Engineer: The target is arsenate reductase from Francisellaceae: MIKVFGINNCTSVRNTLKFFEEKDKKVEYVNLRQEKPTWQEMQKIKQIGHFETIDLFNSNGKLFAEMGLKDRFDSLSEEEAFKLLVTDALLFKRPLVVDGNYARTGWNKKEYEEKWG

The starting design is an 82-residue minibinder: SREAEEELTEILSYTLEMAEEGNYDPDVAQSDAESQLGDFLKENPDDAEARALYDTLIYGGPDALGQMLAMLRARRERVAAR

This is the structural model for those sequences.
């Protein structure tokens, strides 16, 4: 079962869900505006994907910059960063995709075809 | 690659046009555009047009959306002509 975390009406998430539907993959979709992962769930996902903490954030975004995170992210503990991440679904790098022992963030048509095509 | 340039242009155009028409949450649309451009620039750091789009999106004033759409239209024409 593939799990996809995203926000409704996000183009990258829409493309991801459409890709899996066209490949007949079953997906559990989690809307980050309605439900956010717990700290423990995010730690597991981070381990699965071998993510650095910042990989889970939309770090190229205006919200990330306005919160001063570009300058101070490296001084945050992992737990402090997760507490910030769950304050706003727009901080998440979307989609977040988890498939067994594999996880990734973002949409990239070529890379999705290489992994699941 | 040409495919990656075309996909970026199509995704951004769709996202921003839908937001301009009131059919997308503008905060979600901006967040998605920022993420897509950031990812593209990581793989294509010398793409001056993509850099300009990103700078307009992040630092642009009240006319940023219109500027972005005009730039995307011009980019689409150039990419298709190659």
């Amino acid at each position: 079962m593939i799990k996809v975390f995203g926000i409704n009406n996000c183009t990258s998430v829409r493309n991801t869900l459409k890709f899996f539907e066209e490949k007949d993959k079953k997906v559990e979709y989690v809307n980050l505006r309605q439900e956010k992962p717990t700290w423990q769930e995010m730690q597991k996902i981070k381990q699965i994907g071998h993510f650095e903490t910042i990989d889970l954030f939309n770090s190229n975004g205006k919200l990330f910059a306005e919160m001063g995170l570009k300058d101070r992210f490296d001084s945050l503990s992992e737990e402090e960063a997760f507490k910030l991440l769950v304050t706003d679904a727009l901080l998440f790098k979307r989609p977040l995709v988890v498939d067994g022992n594999y996880a990734r963030t973002g949409w990239n048509k070529k890379e999705y075809e290489e992994k699941w095509g | 690659s040409r495919e990656a340039e075309e996909e970026l242009t199509e995704i951004l155009s769709y996202t921003l046009e839908m937001a301009e028409e009131g059919n997308y949450d503008p905060d979600v649309a901006q967040s998605d555009a920022e993420s897509q451009l950031g990812d593209f620039l990581k793989e294509n750091p010398d793409d001056a047009e993509a850099r300009a789009l990103y700078d307009t999106l992040i630092y642009g004033g009240p006319d940023a959306l219109g500027q972005m759409l005009a730039m995307l239209r011009a980019r689409r024409e150039r990419v298709a002509a190659r």

Where do they meet?

Analyst: The structures and binding outcomes here are all predictions, with no measurements behind them. The binder's second helix lies against target Cys10 to Ser12, Asn58 to Lys62, and Lys93 and Arg94, a largely polar, positively charged surface. Its first helix and the following loop reach target Asn9, Thr11 and Arg33, while its third helix meets Asn60.

Engineer: What does serine 35 to asparagine do in the binder's second helix?

Analyst: Ser35 hydrogen-bonds to target Lys93. Computed binding goes down, so the starting design remains the incumbent, the best so far. The mutant cannot be placed reliably on the target; the longer side chain may not fit.

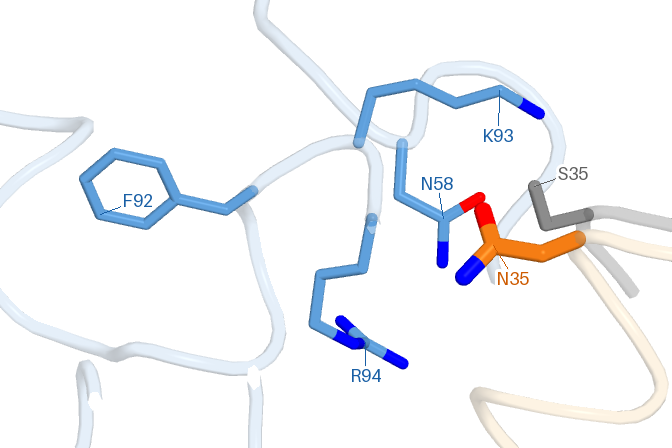
Serine 35 to asparagine, with the old side chain gray, the new one orange, and target Asn58, Phe92, Lys93 and Arg94 blue. The close-ups each come from a single predicted structure, whose polar contacts are dashed; the text follows the consensus of the predictions, so the two can differ.

Engineer: And tyrosine 24 to serine, in the loop?

Analyst: Tyr24 rests against target Asn9 and hydrogen-bonds to its backbone and to Thr11. Computed binding goes up sharply, making this the incumbent. Ser24 has no lasting contact, but binder Met18 now meets target Asn9 and Arg14, and binder Tyr14 meets Asn15. Binder Glu7 and Ile11 lose contacts. Removing the ring probably lets the first helix settle differently.

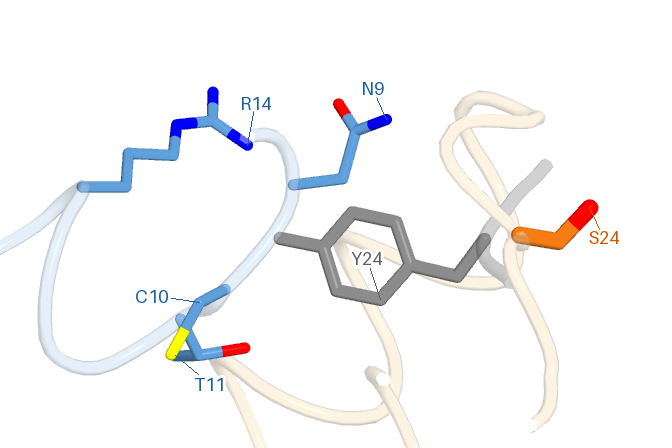
Tyrosine 24 to serine, beside target Asn9, Cys10, Thr11 and Arg14.

Engineer: What about its neighbor, aspartate 25 to tryptophan?

Analyst: Asp25 forms a salt bridge with target Arg33. The mutant is predicted to bind more weakly and is set aside. Trp25 leans on target Asn9, while binder Asp27 picks up Arg33 and Leu90, apparently an incomplete replacement for the original charge pair.

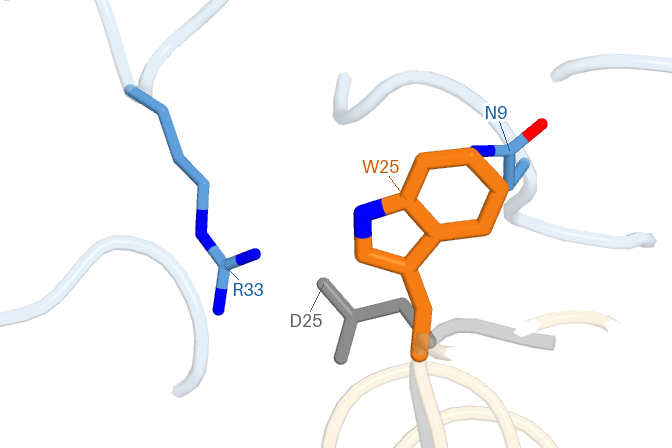
Aspartate 25 to tryptophan, with target Asn9 and Arg33.

Engineer: Suppose we pair aspartate 27 to phenylalanine with aspartate 32 to threonine, in the second helix?

Analyst: Asp27 only grazes target Leu90. Asp32 sits against target Cys10 and Thr11, hydrogen-bonding to the backbone and side chains of Thr11 and Ser12. Computed binding goes down steeply, and neither swap stays. No dependable bound arrangement emerges. I suspect the loss of Asp32's network, though the effects cannot be separated.

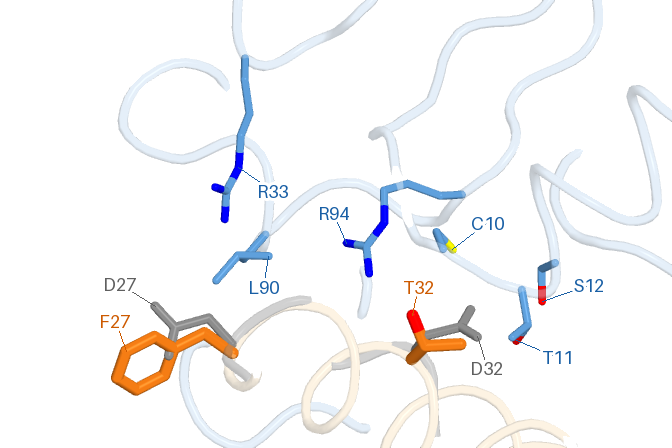
Aspartate 27 to phenylalanine and aspartate 32 to threonine, with target Cys10, Thr11, Ser12 and Leu90.

Engineer: How does tyrosine 54 to lysine fare in the third helix?

Analyst: Tyr54 hydrogen-bonds to the backbone of target Asn60. The mutant is predicted to bind much more weakly, so the incumbent stands. Lys54 still bonds to Asn60, but binder Met18 and Glu21 lose target Arg14, and binder Tyr14 loses Asn15. Adding positive charge near this basic surface may shift the whole binder.

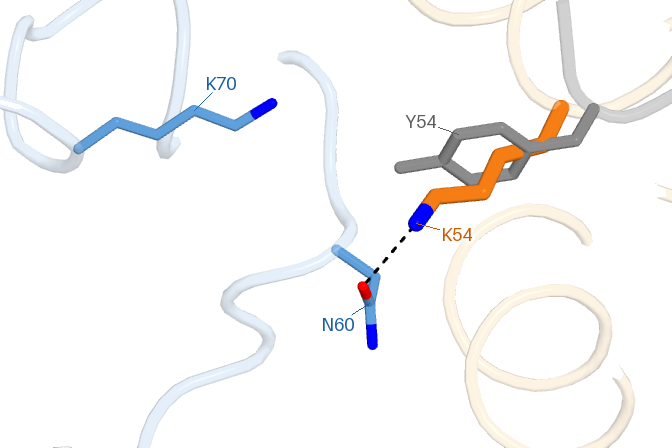
Tyrosine 54 to lysine, near target Asn60 and Lys70.

Engineer: And tyrosine 14 to alanine, in the first helix?

Analyst: Tyr14 lies against target Thr11 and Asn15. Computed binding goes up, and the swap joins Ser24 in the incumbent. Ala14 merely brushes Thr11, so contacts don't explain the gain. Perhaps the ring crowds the interface, or alanine steadies the helix.

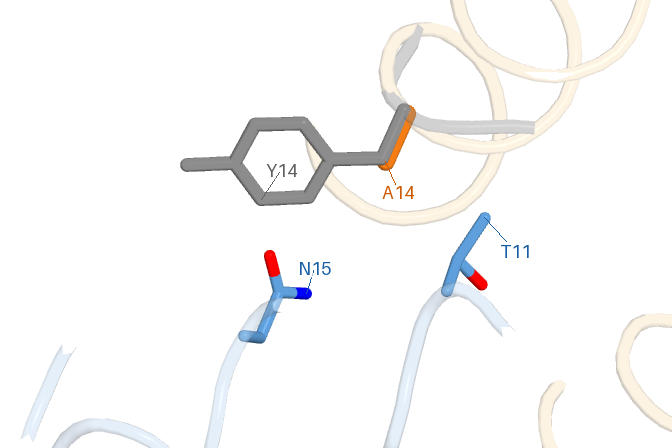
Tyrosine 14 to alanine, facing target Thr11 and Asn15.

Engineer: What happens with aspartate 32 to leucine?

Analyst: Asp32 touches target Cys10 and holds Thr11 and Ser12 through hydrogen bonds. Computed binding goes down, so aspartate stays. Leu32 still touches Cys10 and Thr11 but makes none of those bonds, and binder Met18 moves from target Asn9 and Arg14 to Cys10. Thr11 and Ser12 begin a target helix, where exposed backbone NH groups likely favor a carboxylate.

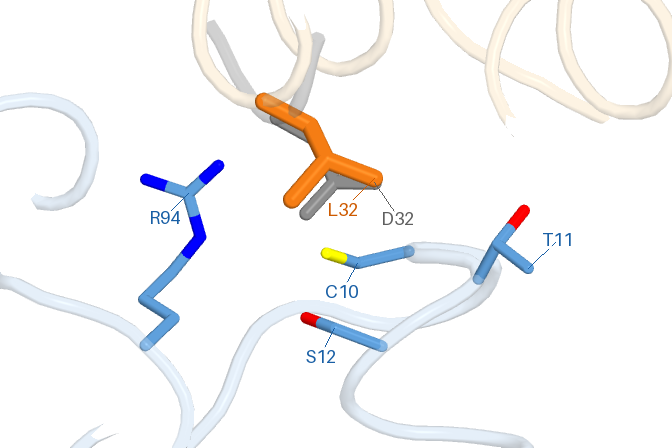
Aspartate 32 to leucine, among target Cys10, Thr11, Ser12 and Arg94.

Engineer: Asparagine 23 to aspartate, back in the loop?

Analyst: The backbone of Asn23 hydrogen-bonds to target Asn9. Computed binding is about level, and the incumbent is kept. Asp23 only skims Asn9, and binder Gly60 loses a backbone bond to target Lys62, suggesting that neither bond is decisive.

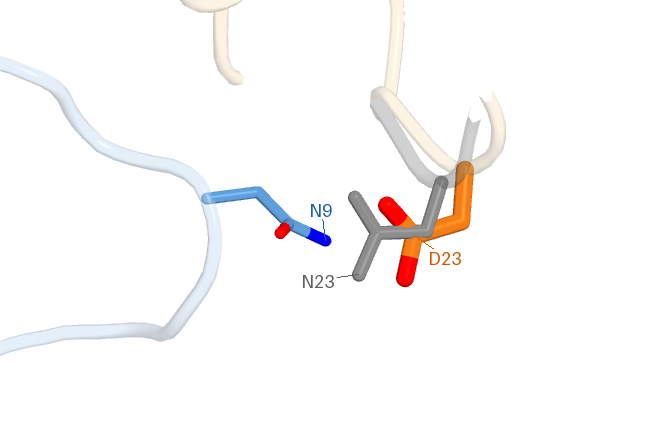
Asparagine 23 to aspartate, next to target Asn9.

Engineer: And aspartate 27 to asparagine?

Analyst: Asp27 has just a glancing contact with target Leu90. Predicted binding hardly moves, and the swap is left out. Asn27 makes the same faint contact, so the charge here seems dispensable.

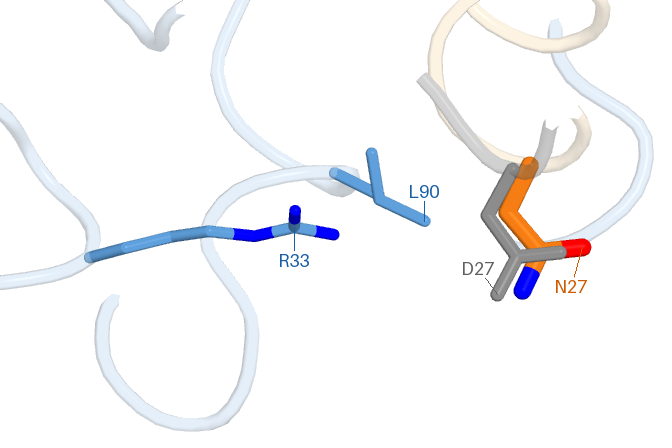
Aspartate 27 to asparagine, with target Arg33 and Leu90.

Engineer: What about methionine 18 to alanine, in the first helix?

Analyst: Met18 nestles against target Asn9, Thr11 and Arg14. Computed binding goes down a long way, so methionine remains. Ala18 loses hold of the target, and binder Glu21 loses its bridge to Arg14, although binder Ile11, Thr15 and Ser24 gain contacts. Methionine probably fills a space that a methyl group cannot.

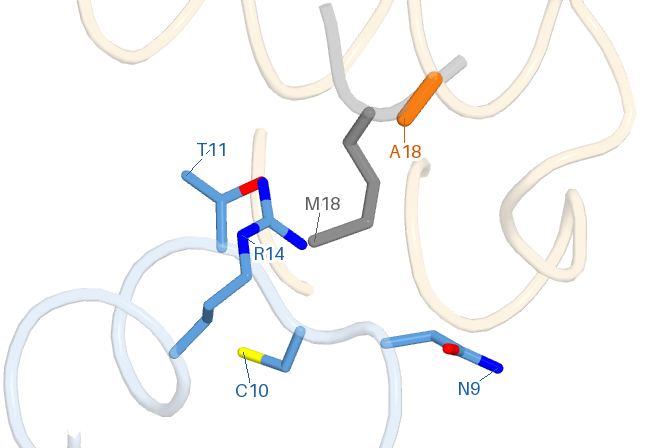
Methionine 18 to alanine, beside target Asn9, Cys10, Thr11 and Arg14.

Engineer: Aspartate 39 to leucine, in the second helix?

Analyst: Asp39 pairs with target Lys93 and hydrogen-bonds to Asn60. This mutant is predicted to bind far more weakly and is dropped. Its position on the target is uncertain, but leucine can supply neither interaction, which is the likely cost.

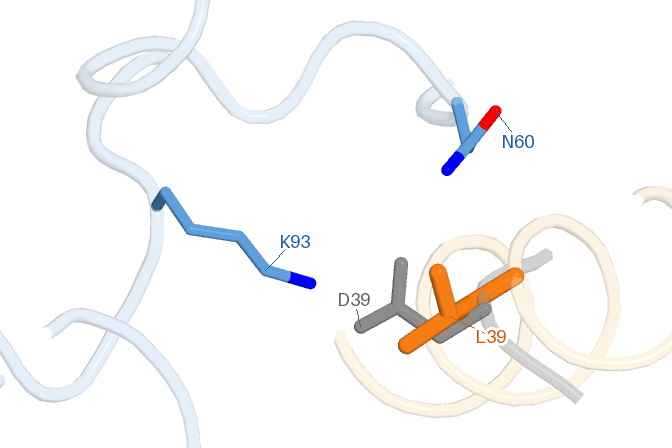
Aspartate 39 to leucine, with target Asn60 and Lys93.

Engineer: How about serine 35 to threonine?

Analyst: In this incumbent, Ser35 lightly touches target Asn58, Asn60 and Lys93. Computed binding goes down sharply, and serine stays. Thr35 bonds to Asn58 and presses on Lys93, but binder Ser31, Asp32 and Gly60 lose hydrogen bonds to target Asn58, Ser12 and Lys62, respectively. As with asparagine, extra bulk seems unwelcome.

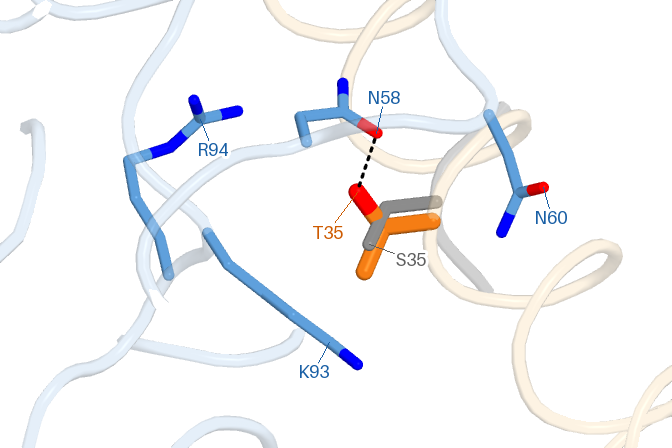
Serine 35 to threonine, among target Asn58, Asn60, Lys93 and Arg94.

Engineer: And glycine 38 to tyrosine, a turn further along?

Analyst: Gly38 is just within reach of target Asn60. The mutant is predicted to bind much more weakly and is not kept. Tyr38 rests on Asn60, while binder Met18 loses target Thr11, and binder Glu3 and Glu21 lose salt bridges to target Lys110 and Arg14. The ring may wedge the partners apart.

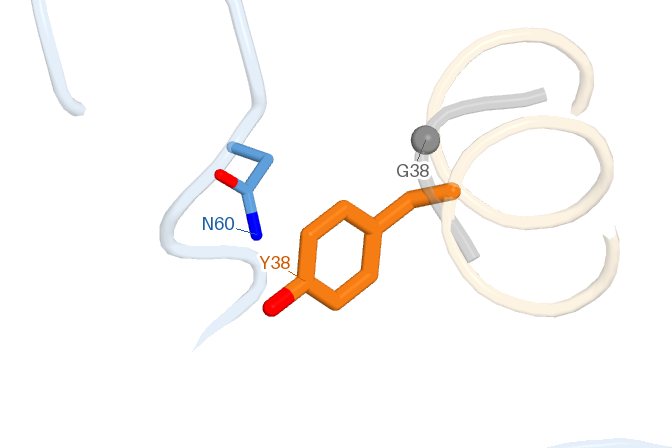
Glycine 38 to tyrosine, beside target Asn60.

Engineer: What does isoleucine 58 to methionine do in the third helix?

Analyst: Ile58 leans against target Lys62. Computed binding goes up, giving a new incumbent. Met58 covers both Gly61 and Lys62 of the target, though binder Gly60 loses its backbone bond to Lys62. A flexible, unbranched chain probably follows this surface more closely.

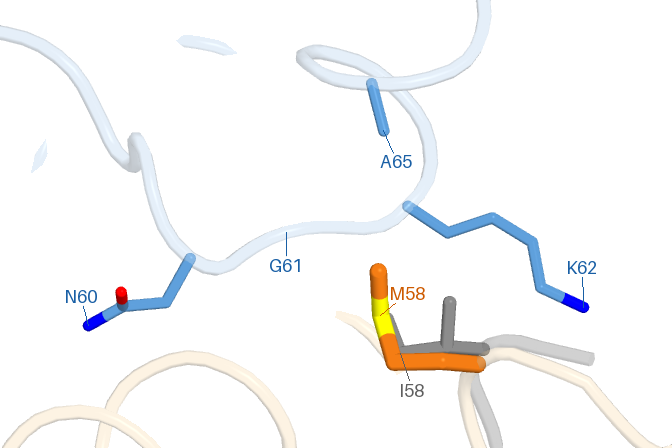
Isoleucine 58 to methionine, with target Asn60, Gly61, Lys62 and Ala65.

Engineer: Take alanine 29 to leucine together with tyrosine 54 to alanine.

Analyst: Ala29, in the second helix, has no persistent target contact; Tyr54 bonds to the backbone of target Asn60. The mutant is predicted to bind more tightly, and both swaps carry forward. Leu29 grazes target Thr11, while Ala54 holds nothing. Binder Met58 trades target Gly61 for Ala65, and binder Asp32 settles against target Ser12, giving up a bond to Thr11's backbone. The binder may be seated better, but neither swap can be credited alone.

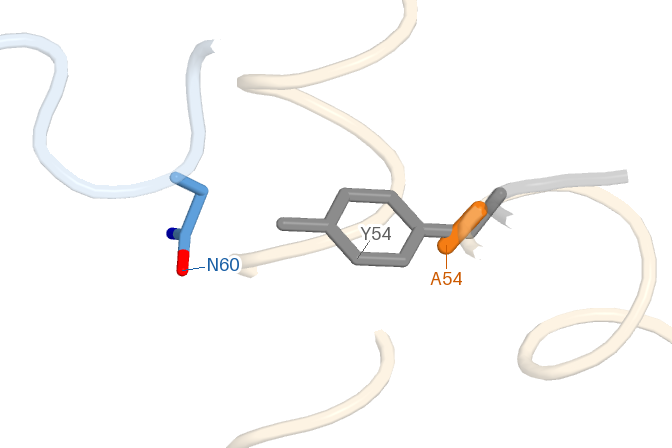
Tyrosine 54 to alanine, near target Asn60.

Engineer: Glutamate 17 to tryptophan, in the first helix?

Analyst: Glu17 scarcely reaches target Arg14. Computed binding is essentially unchanged, so the incumbent holds. Trp17 lies against Arg14, and binder Asp27 gains target Arg33 and Leu90, but binder Glu21 loses its bridge to Arg14. These changes may cancel.

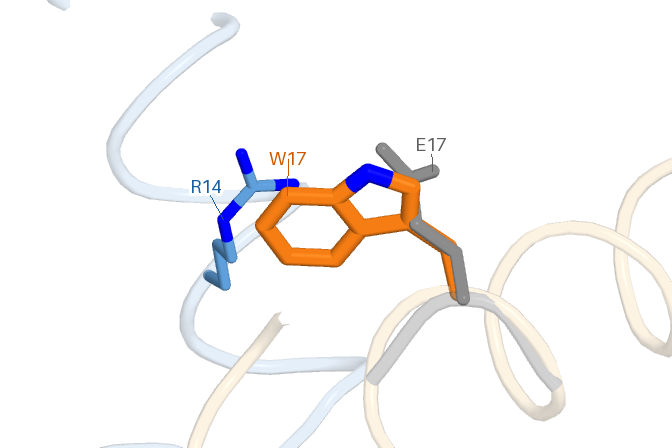
Glutamate 17 to tryptophan, facing target Arg14.

Engineer: What about glutamate 3 to tyrosine plus serine 35 to threonine?

Analyst: Glu3, in the first helix, now has no stable partner on the target, and Ser35 hydrogen-bonds to target Lys93. Computed binding goes down heavily; both swaps are discarded. Tyr3 brushes target Lys110, and Thr35 again meets Asn58 and Lys93. Threonine is the likelier cause, given its large cost alone in an earlier incumbent.

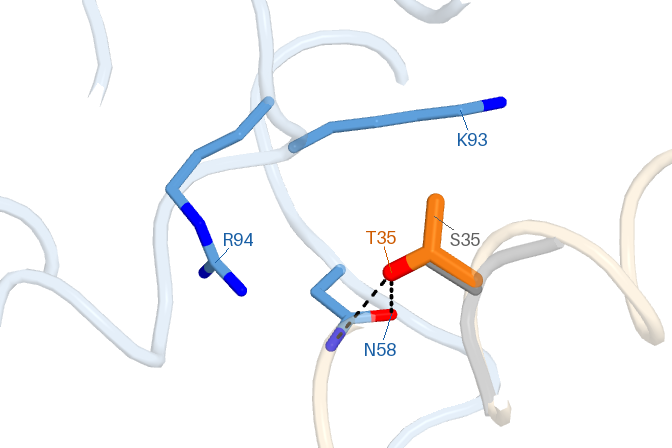
Serine 35 to threonine, with target Asn58, Lys93 and Arg94.

Engineer: And glutamate 21 to asparagine, in the first helix?

Analyst: Glu21 forms a salt bridge with target Arg14. There is little change in computed binding, and glutamate is retained. Asn21 lets go of the target, but binder Glu17 takes over the bridge, which probably compensates.

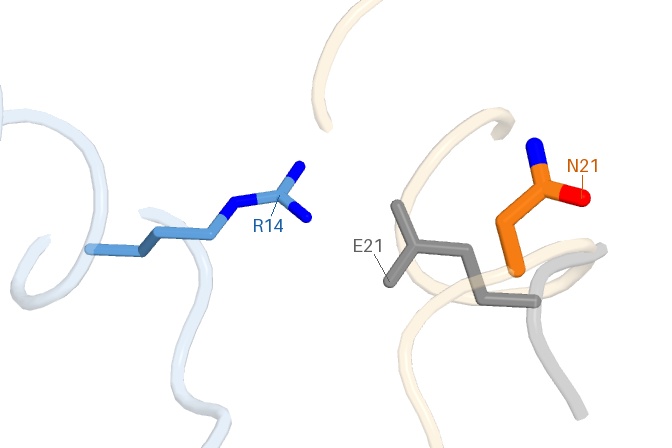
Glutamate 21 to asparagine, beside target Arg14.

Engineer: How do glutamate 10 to alanine and methionine 18 to tyrosine fare together on that helix?

Analyst: Glu10 pairs with target Lys109, and Met18 lies against target Asn9 and Arg14. The mutant is predicted to bind more weakly, leaving the incumbent in place. Ala10 loses the bridge, while Tyr18 keeps methionine's partners and adds target Thr11, to which binder Asp32 and Gln36 also gain hydrogen bonds. Either the missing charge or the stiffer ring could be responsible.

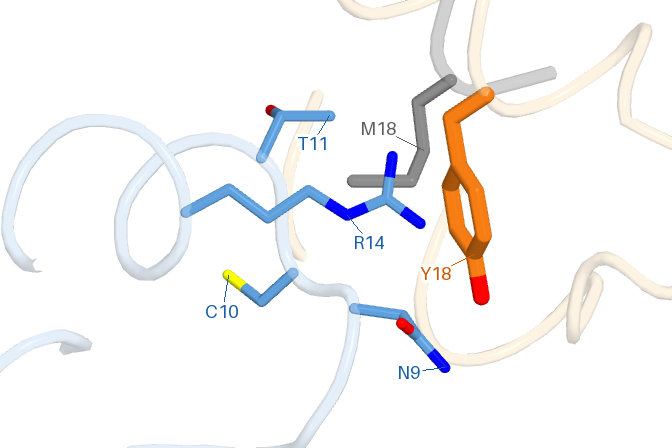
Methionine 18 to tyrosine, with target Asn9, Cys10, Thr11 and Arg14.

Engineer: Which design comes out best overall?

Analyst: The one combining tyrosine 14 to alanine, tyrosine 24 to serine, alanine 29 to leucine, tyrosine 54 to alanine and isoleucine 58 to methionine. It is predicted to bind far more tightly than the start, with a confidently modelled interface.

Its sequence is: SREAEEELTEILSATLEMAEEGNSDPDVLQSDAESQLGDFLKENPDDAEARALADTLMYGGPDALGQMLAMLRARRERVAAR

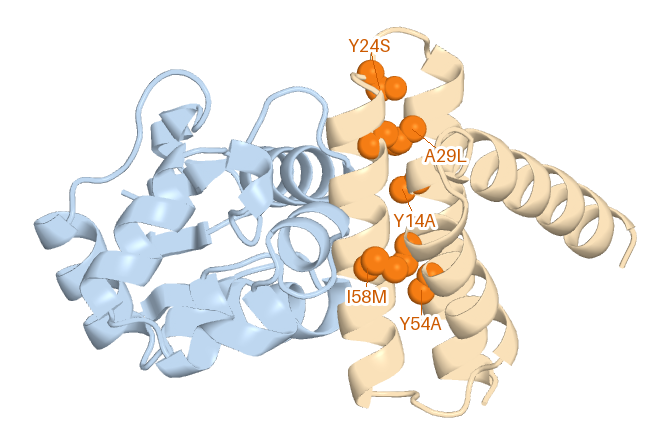
The whole final complex, with the target pale blue, the binder pale orange and side chains that differ from the start as orange spheres.

Engineer: So what does this target want from a binder?

Analyst: The predictions favor a mostly polar second helix: Asp32 at the target's Cys10 to Ser12 stretch, with Asp39 and a small Ser35 at target Lys93. Binder Val28, Ser31, Glu34 and Gln36 also line the interface, though no mutant tests them.

On the flanks, they favor flexible hydrophobic chains, with binder Met18 against target Asn9 and Arg14, and binder Met58 against target Lys62 and Ala65. They also favor an acid at binder position 25 for target Arg33, while one at either 17 or 21 appears to serve target Arg14.

They argue against tyrosine at binder positions 14, 24 and 38, where small residues do better, and against lysine at 54, extra bulk at 35, alanine at 18, or hydrophobic replacements for the aspartates at 25, 32 and 39.